User: My starting design is a nanobody against the thioredoxin domain of rice chloroplastic thioredoxin M3. How does it sit on the target?

Target: AYSPRGAKTITACSWNEYVICSDIPVLIEFWASWCGPCRMVHRIVDEIAQEYAGRIKCYKLDTDDYPQVATSYSIERIPTVLLFKDGEKTHSITGTLPKAVYVRAIEKSIS

Starting nanobody: EVQLLESGGGEVQPGGSLRLSCAASGSPISTTWTSWYRQAPGKQREWVSTIKPDGGTLYAESVKGRFTISRDNAKNTLYLQMSSLRAEDTAVYYCARWGRSVDNPNIIYLYWGQGTLVTVKP

The predicted pose of the binder on its target:
Amino acid sequence: AYSPRGAKTITACSWNEYVICSDIPVLIEFWASWCGPCRMVHRIVDEIAQEYAGRIKCYKLDTDDYPQVATSYSIERIPTVLLFKDGEKTHSITGTLPKAVYVRAIEKSIS
Amino acid sequence: EVQLLESGGGEVQPGGSLRLSCAASGSPISTTWTSWYRQAPGKQREWVSTIKPDGGTLYAESVKGRFTISRDNAKNTLYLQMSSLRAEDTAVYYCARWGRSVDNPNIIYLYWGQGTLVTVKP
């Protein structure tokens, strides 16, 4: 899904360009349209995208539209948020946790 | 709570066909997204195909035109019709579905079957 005020959606075709080759940390939410709990994390990710604009990139990836990416990172639980730095996964946060948990992981990546 | 049992694997010549079945227990497969995956020896598991609750289907590029996913809601069974099989299709095939756990309702889990082996002989 597209959100003009929050995290952008990405595709499997652009994964390398947007995530692996990024010069700043990347936060990615793996979700699906039928996933009720994912709604809470959507809001958190959208807020983070606005607050950290320019310092991190935030994306959402629909696991039903791009299951090949989800499979390659062994995403077997949703919602799951991954954080990448320098092309490497640094954090994996599963479930609906308080915003502070995500923020702490982000702050480690940009410090 | 959710059980998935694949069957129908076996040996086949290149160009041949097989139909895989996945019998599901518990809630109806028609209410969730259900999928086939495969894992060749020494390789990462890869997604093959998905059928949506509304009946829409998705396929990995490597299998489009050769594989057809379907389901029988009365039997609660997912199928994968494979044709024009190639050596690269040799793998253990798994069905999977997303579902809730009673123990952790804020997480949706991907549940897997045990797998069925498909071997395409040269």

Model: Mostly through CDR3. Numbering sequentially along each chain, without an antibody scheme, binder Trp98 and residues 107 to 110 cover a patch that includes target Trp34, Cys35, Pro37 and the loop from Glu76 to Ile78. Binder Trp33 in CDR1 meets target Trp34 and Asp64, while framework Tyr37, Trp47 and Trp112 rest on target Thr71, Pro67 and Glu76, respectively.

Nothing here is measured in a lab: structures and effects alike are computed predictions. Each mutant is compared with the working design, meaning the best one so far.

User: Binder Arg100, in CDR3, just grazes target Pro37. Is Arg100 to Trp deleterious to binding?

Model: No, it is predicted to be neutral. The tryptophan lies more fully against Pro37, as aromatic rings often do with proline, but that contact apparently adds little. Arg100 stays.

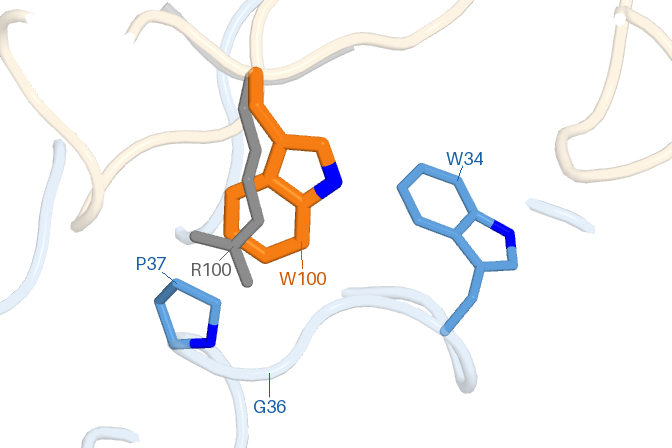
Binder Arg100 to Trp, with the old side chain in gray, the new one in orange, and target Trp34, Gly36 and Pro37 in blue. Here and below, any dashes link polar atoms that lie close in one sampled model; the discussion ignores those that don't recur across predictions.

User: Leu58 in CDR2 brushes target Asp64. Good or bad for binding: Leu58 to Phe?

Model: Bad, by the prediction. The mutant cannot be placed reliably on the target, so there are no contacts to explain why. A larger, rigid ring may fit poorly beside the aspartate. Leu58 is kept.

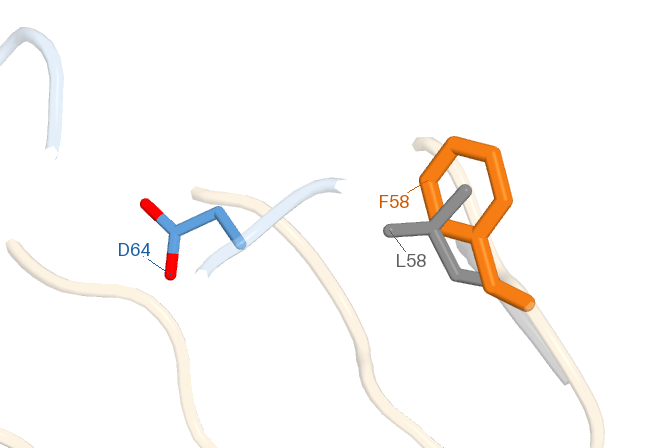
Binder Leu58 to Phe, shown with target Asp64.

User: Leu110 in CDR3 rests against target Glu76, and their backbones share a hydrogen bond. Does Leu110 to Asn help or hurt?

Model: It hurts predicted binding badly, and the bound arrangement becomes uncertain. Asparagine could in principle make the same backbone bond, which suggests that leucine's nonpolar side chain helps hold this stretch in place. Leu110 remains.

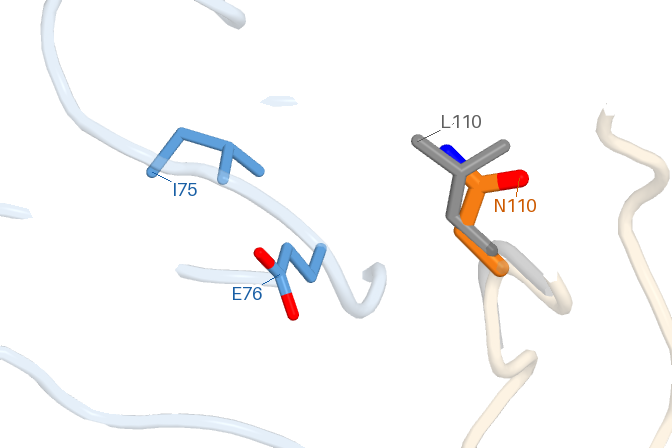
Binder Leu110 to Asn, beside target Ile75 and Glu76.

User: Ile108 in CDR3 touches target Trp34, Cys35, Pro37 and Ile78, and pairs with the backbone of Ile78. Is binding better after Ile108 to Tyr, or not?

Model: Better, yes, in the prediction. Tyrosine touches the same residues and keeps the backbone hydrogen bond. With the partners unchanged, a plausible reason is that its broad ring fits this largely nonpolar patch more closely than a branched chain does. Tyr108 enters the working design.

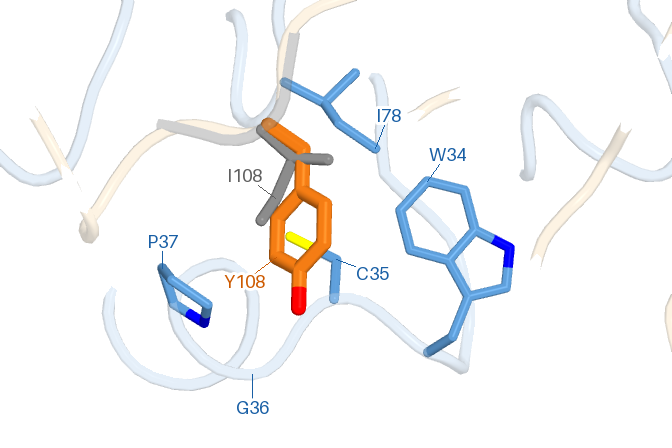
Binder Ile108 to Tyr, among target Trp34, Cys35, Gly36, Pro37 and Ile78.

User: Binder Leu110 still has its packing and backbone bond with target Glu76. Is binding diminished in the Leu110 to His mutant?

Model: Yes, predicted binding is greatly diminished, and no dependable placement emerges. Histidine and asparagine differ in shape but are both more polar than leucine, which strengthens the inference that this position needs nonpolar packing. The leucine stays.

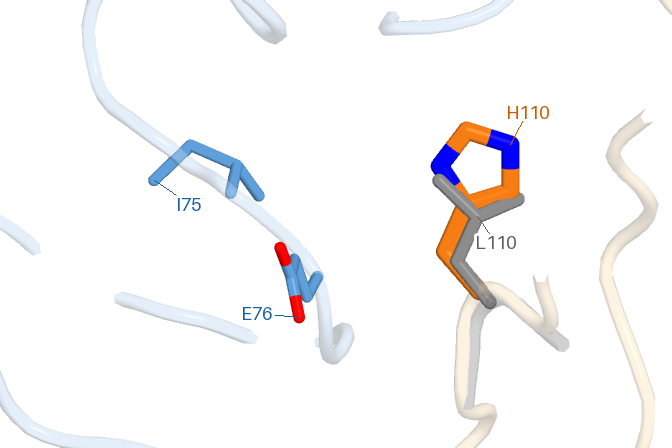
Binder Leu110 to His, with target Ile75 and Glu76.

User: Ile107 in CDR3 lies against target Arg77, Thr94 and Gly95. Is Ile107 to Thr deleterious?

Model: No, its computed effect is neutral. The smaller threonine only skims target Pro37, Arg77, Ile78, Pro79 and Gly95. Elsewhere, binder Asp103 gains a salt bridge with target Arg77, while binder Trp112 loses its hydrogen bond to target Glu76. These gains and losses may cancel. Ile107 is retained.

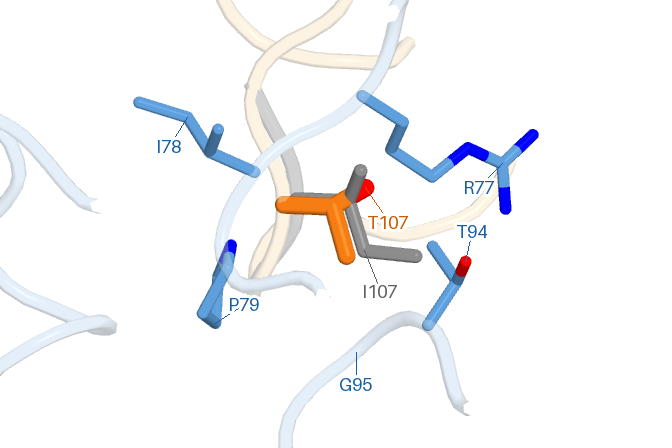
Binder Ile107 to Thr, near target Arg77, Ile78, Pro79, Thr94 and Gly95.

User: Tyr109 in CDR3 leans on target Arg77. Is Tyr109 to Gln good or bad for binding?

Model: Good, and the predicted gain is large. Glutamine also leans on Arg77, and binder Tyr108 actually loses its packing against target Ile78, so the contacts do not explain the gain. Perhaps a slimmer, flexible polar chain sits more easily beside the arginine. The working design now carries Tyr108 and Gln109.

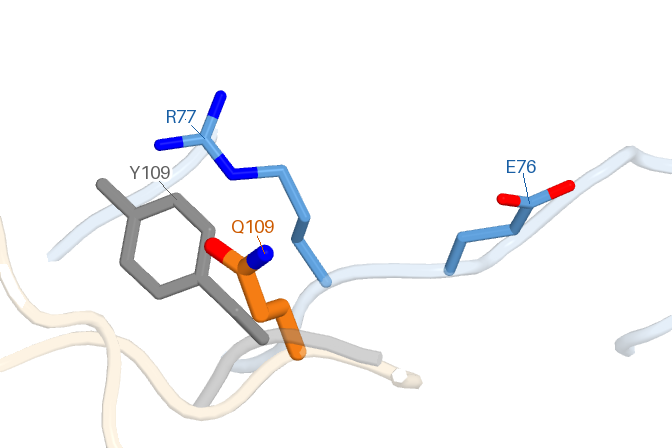
Binder Tyr109 to Gln, alongside target Glu76 and Arg77.

User: Trp98 in CDR3 contacts target Trp34, Glu76, Arg77 and Ile78. Does Trp98 to Ile help or hurt?

Model: It hurts, with a steep fall in predicted binding. Isoleucine reaches only target Trp34, and a new contact between binder Leu58 and target Pro67 does not make up the difference. The wide indole probably bridges two target loops that isoleucine is too small to span. Trp98 stays.

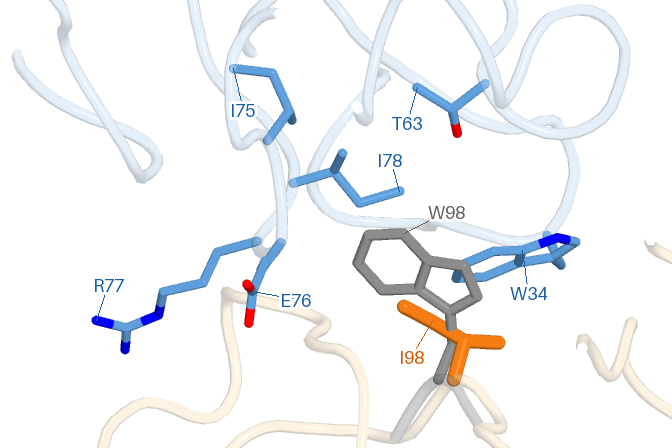
Binder Trp98 to Ile, with target Trp34, Thr63 and Ile75 through Ile78.

User: Binder Trp98 thus keeps its contacts with both target loops. Is binding better after Trp98 to Tyr, or not?

Model: It is predicted to be worse, though less severely than with isoleucine. Tyrosine holds on to target Trp34 and Ile78 but loses Glu76 and Arg77. A single aromatic ring seems to do only part of the indole's job, so the tryptophan is kept.

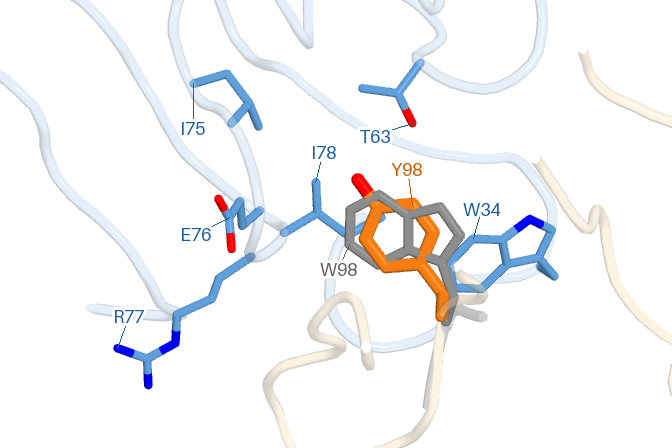
Binder Trp98 to Tyr, with target Trp34, Thr63 and Ile75 through Ile78.

User: In the working design, Trp33 in CDR1 sits against target Trp34 and Asp64 and hydrogen bonds to the aspartate. Is binding diminished in the Trp33 to Tyr mutant?

Model: No, it is expected to be undiminished. Tyrosine touches both residues without making the hydrogen bond, suggesting that neither the indole nor its bond is essential here. The mutation is not carried forward.

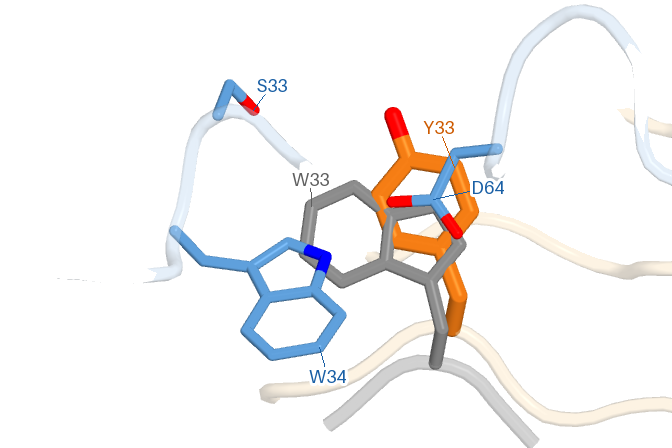
Binder Trp33 to Tyr, facing target Ser33, Trp34 and Asp64.

User: Tyr59 in CDR2 has no consistent contact with the target. Is Tyr59 to Gln deleterious?

Model: No, it is modelled as neutral. Glutamine does not engage the target either, which probably explains the indifference. Tyr59 remains.

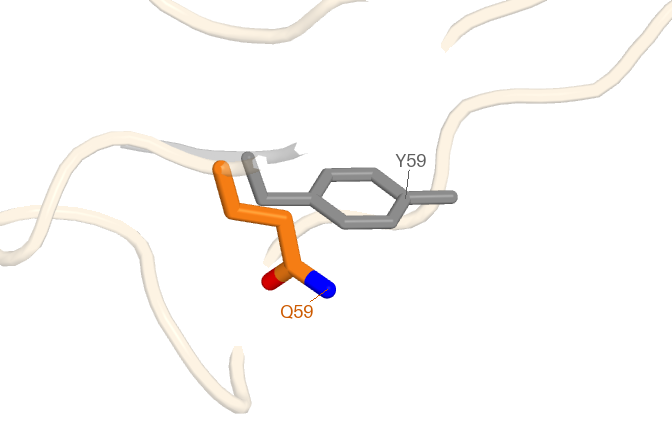
Binder Tyr59 to Gln, with no target residue close enough to draw.

User: Binder Gln109 lies along target Arg77. Good or bad for binding: Gln109 to Asn?

Model: Bad, according to the prediction. Asparagine makes a hydrogen bond to Arg77 in place of the packing. It is one methylene shorter, so it may lack the reach to lie along the arginine, whereas tyrosine may be too bulky. A new hydrogen bond need not improve an interface. Gln109 stays.

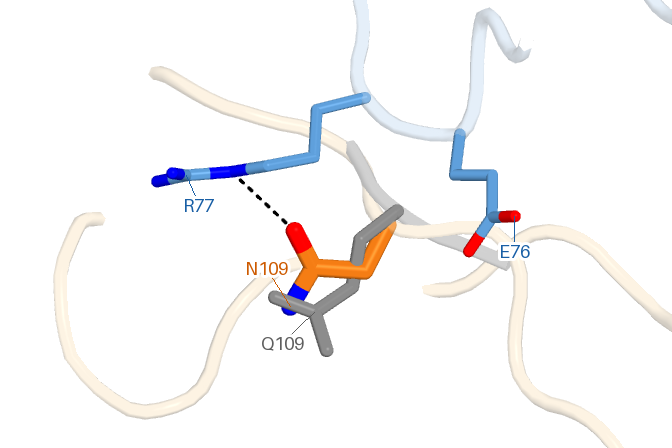
Binder Gln109 to Asn, next to target Glu76 and Arg77.

User: Asn106 in CDR3 currently touches target Pro37 and Thr96. Does Asn106 to Asp help or hurt?

Model: Neither, as computed. Aspartate keeps the contact with Pro37 and loses Thr96. Its shape is similar and its charge finds no salt bridge partner, which may be why little changes. Asn106 is retained.

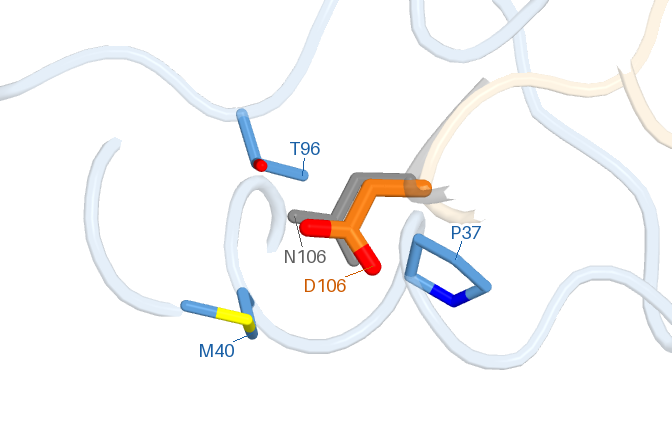
Binder Asn106 to Asp, near target Pro37, Met40 and Thr96.

User: Binder Leu58 still makes only glancing contact with target Asp64. Is binding better after Leu58 to Val, or not?

Model: Not better; predicted binding is about unchanged. Valine has no lasting contact with the target, while binder Gln44 picks up one with target Ser72. Taken with the phenylalanine mutant, this suggests that the position tolerates shrinking more readily than added bulk. Leu58 stays.

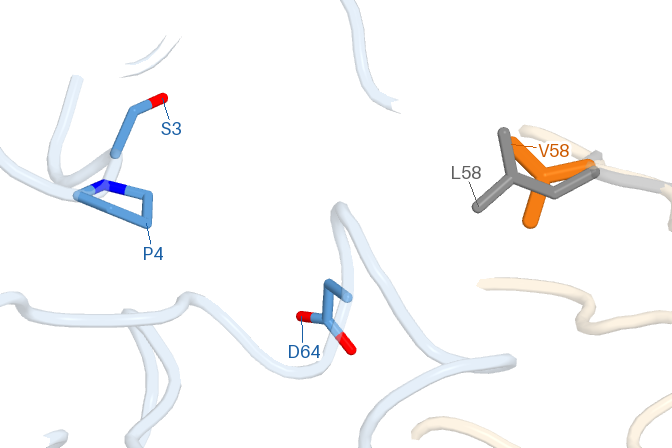
Binder Leu58 to Val, shown with target Ser3, Pro4 and Asp64.

User: Binder Trp33 still rests on target Trp34 and Asp64, with a hydrogen bond to the latter. Is binding diminished in the Trp33 to Ser mutant?

Model: No, it is predicted to be enhanced. Serine hydrogen bonds to both residues. Binder Thr32 now meets target Trp34, and binder Lys52 lies against target Asp64 and forms a salt bridge with target Asp65, although binder Tyr37 loses target Thr71. Since tyrosine changes little, the likely explanation is that replacing a bulky ring with a small polar group lets CDR1 and CDR2 settle closer. Ser33 joins the working design.

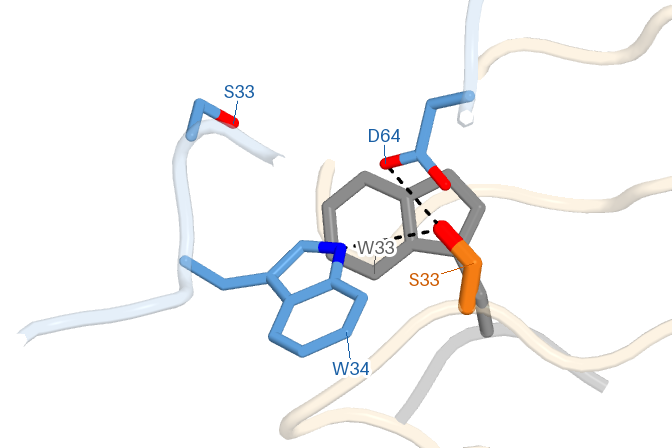
Binder Trp33 to Ser, facing the target's Ser33, Trp34 and Asp64.

User: With that serine in place, binder Asn106 rests only on target Pro37. Is Asn106 to Asp deleterious in this setting?

Model: No, the prediction is again neutral. Aspartate keeps the Pro37 contact, which appears insensitive to the added charge. The working design is unchanged.

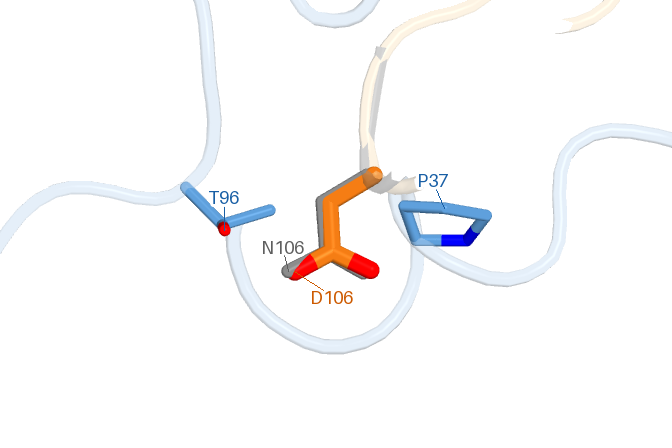
Binder Asn106 to Asp, beside target Pro37 and Thr96.

User: Starting from that same contact between binder Asn106 and target Pro37, is Asn106 to Met good or bad for binding?

Model: Neither good nor bad, as modelled. The longer methionine reaches target Met40 as well as Pro37, but the extra contact may be too peripheral to matter. Asn106 stays.

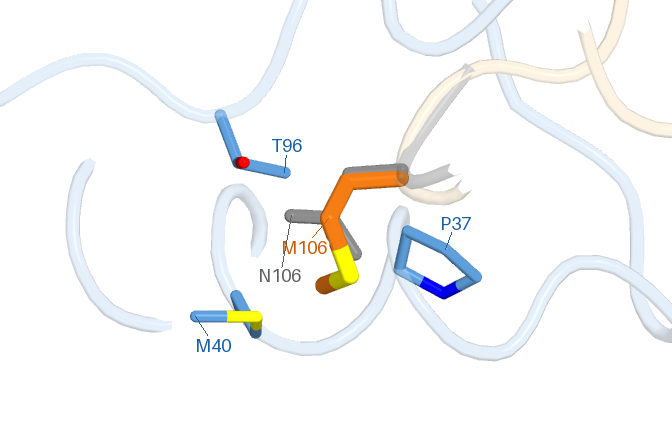
Binder Asn106 to Met, with target Pro37, Met40 and Thr96.

User: Which design is best overall?

Model: The one combining Ile108 to Tyr, Tyr109 to Gln and Trp33 to Ser. Its predicted binding is far better than the starting design's, and its interface is modelled with confidence.

Final nanobody: EVQLLESGGGEVQPGGSLRLSCAASGSPISTTSTSWYRQAPGKQREWVSTIKPDGGTLYAESVKGRFTISRDNAKNTLYLQMSSLRAEDTAVYYCARWGRSVDNPNIYQLYWGQGTLVTVKP

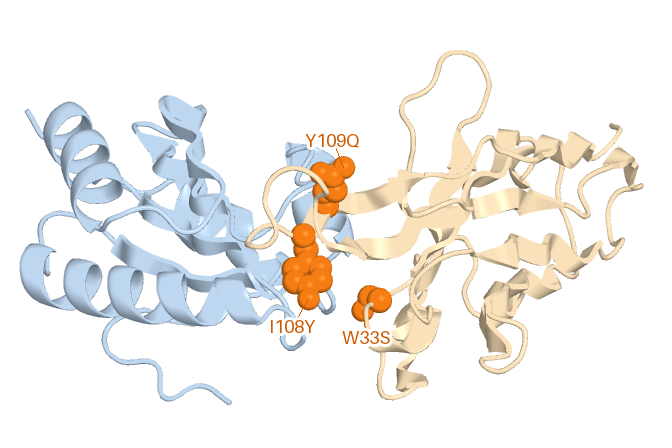
The whole final complex, with the target in pale blue, the binder in pale orange and the side chains that differ from the start as orange spheres.

User: What does this target want from a binder?

Model: The predictions favor a CDR3 that pairs its backbone with target Glu76 and Ile78 while covering the nonpolar patch around target Trp34 and Pro37. On the binder, that means tryptophan at 98 to span the two loops, tyrosine at 108 over the patch, glutamine at 109 along target Arg77, and leucine at 110. At binder position 33 they favor a small, hydrogen-bonding serine over an aromatic ring, with binder Lys52 reaching the target's acidic Asp64 and Asp65.

They argue against smaller side chains at binder position 98, polar replacements at 110, tyrosine or the shorter asparagine at 109, and phenylalanine at 58. Binder positions 59, 100, 106 and 107 tolerate the mutations tried without benefiting, so extra contact alone is no reason to expect stronger binding.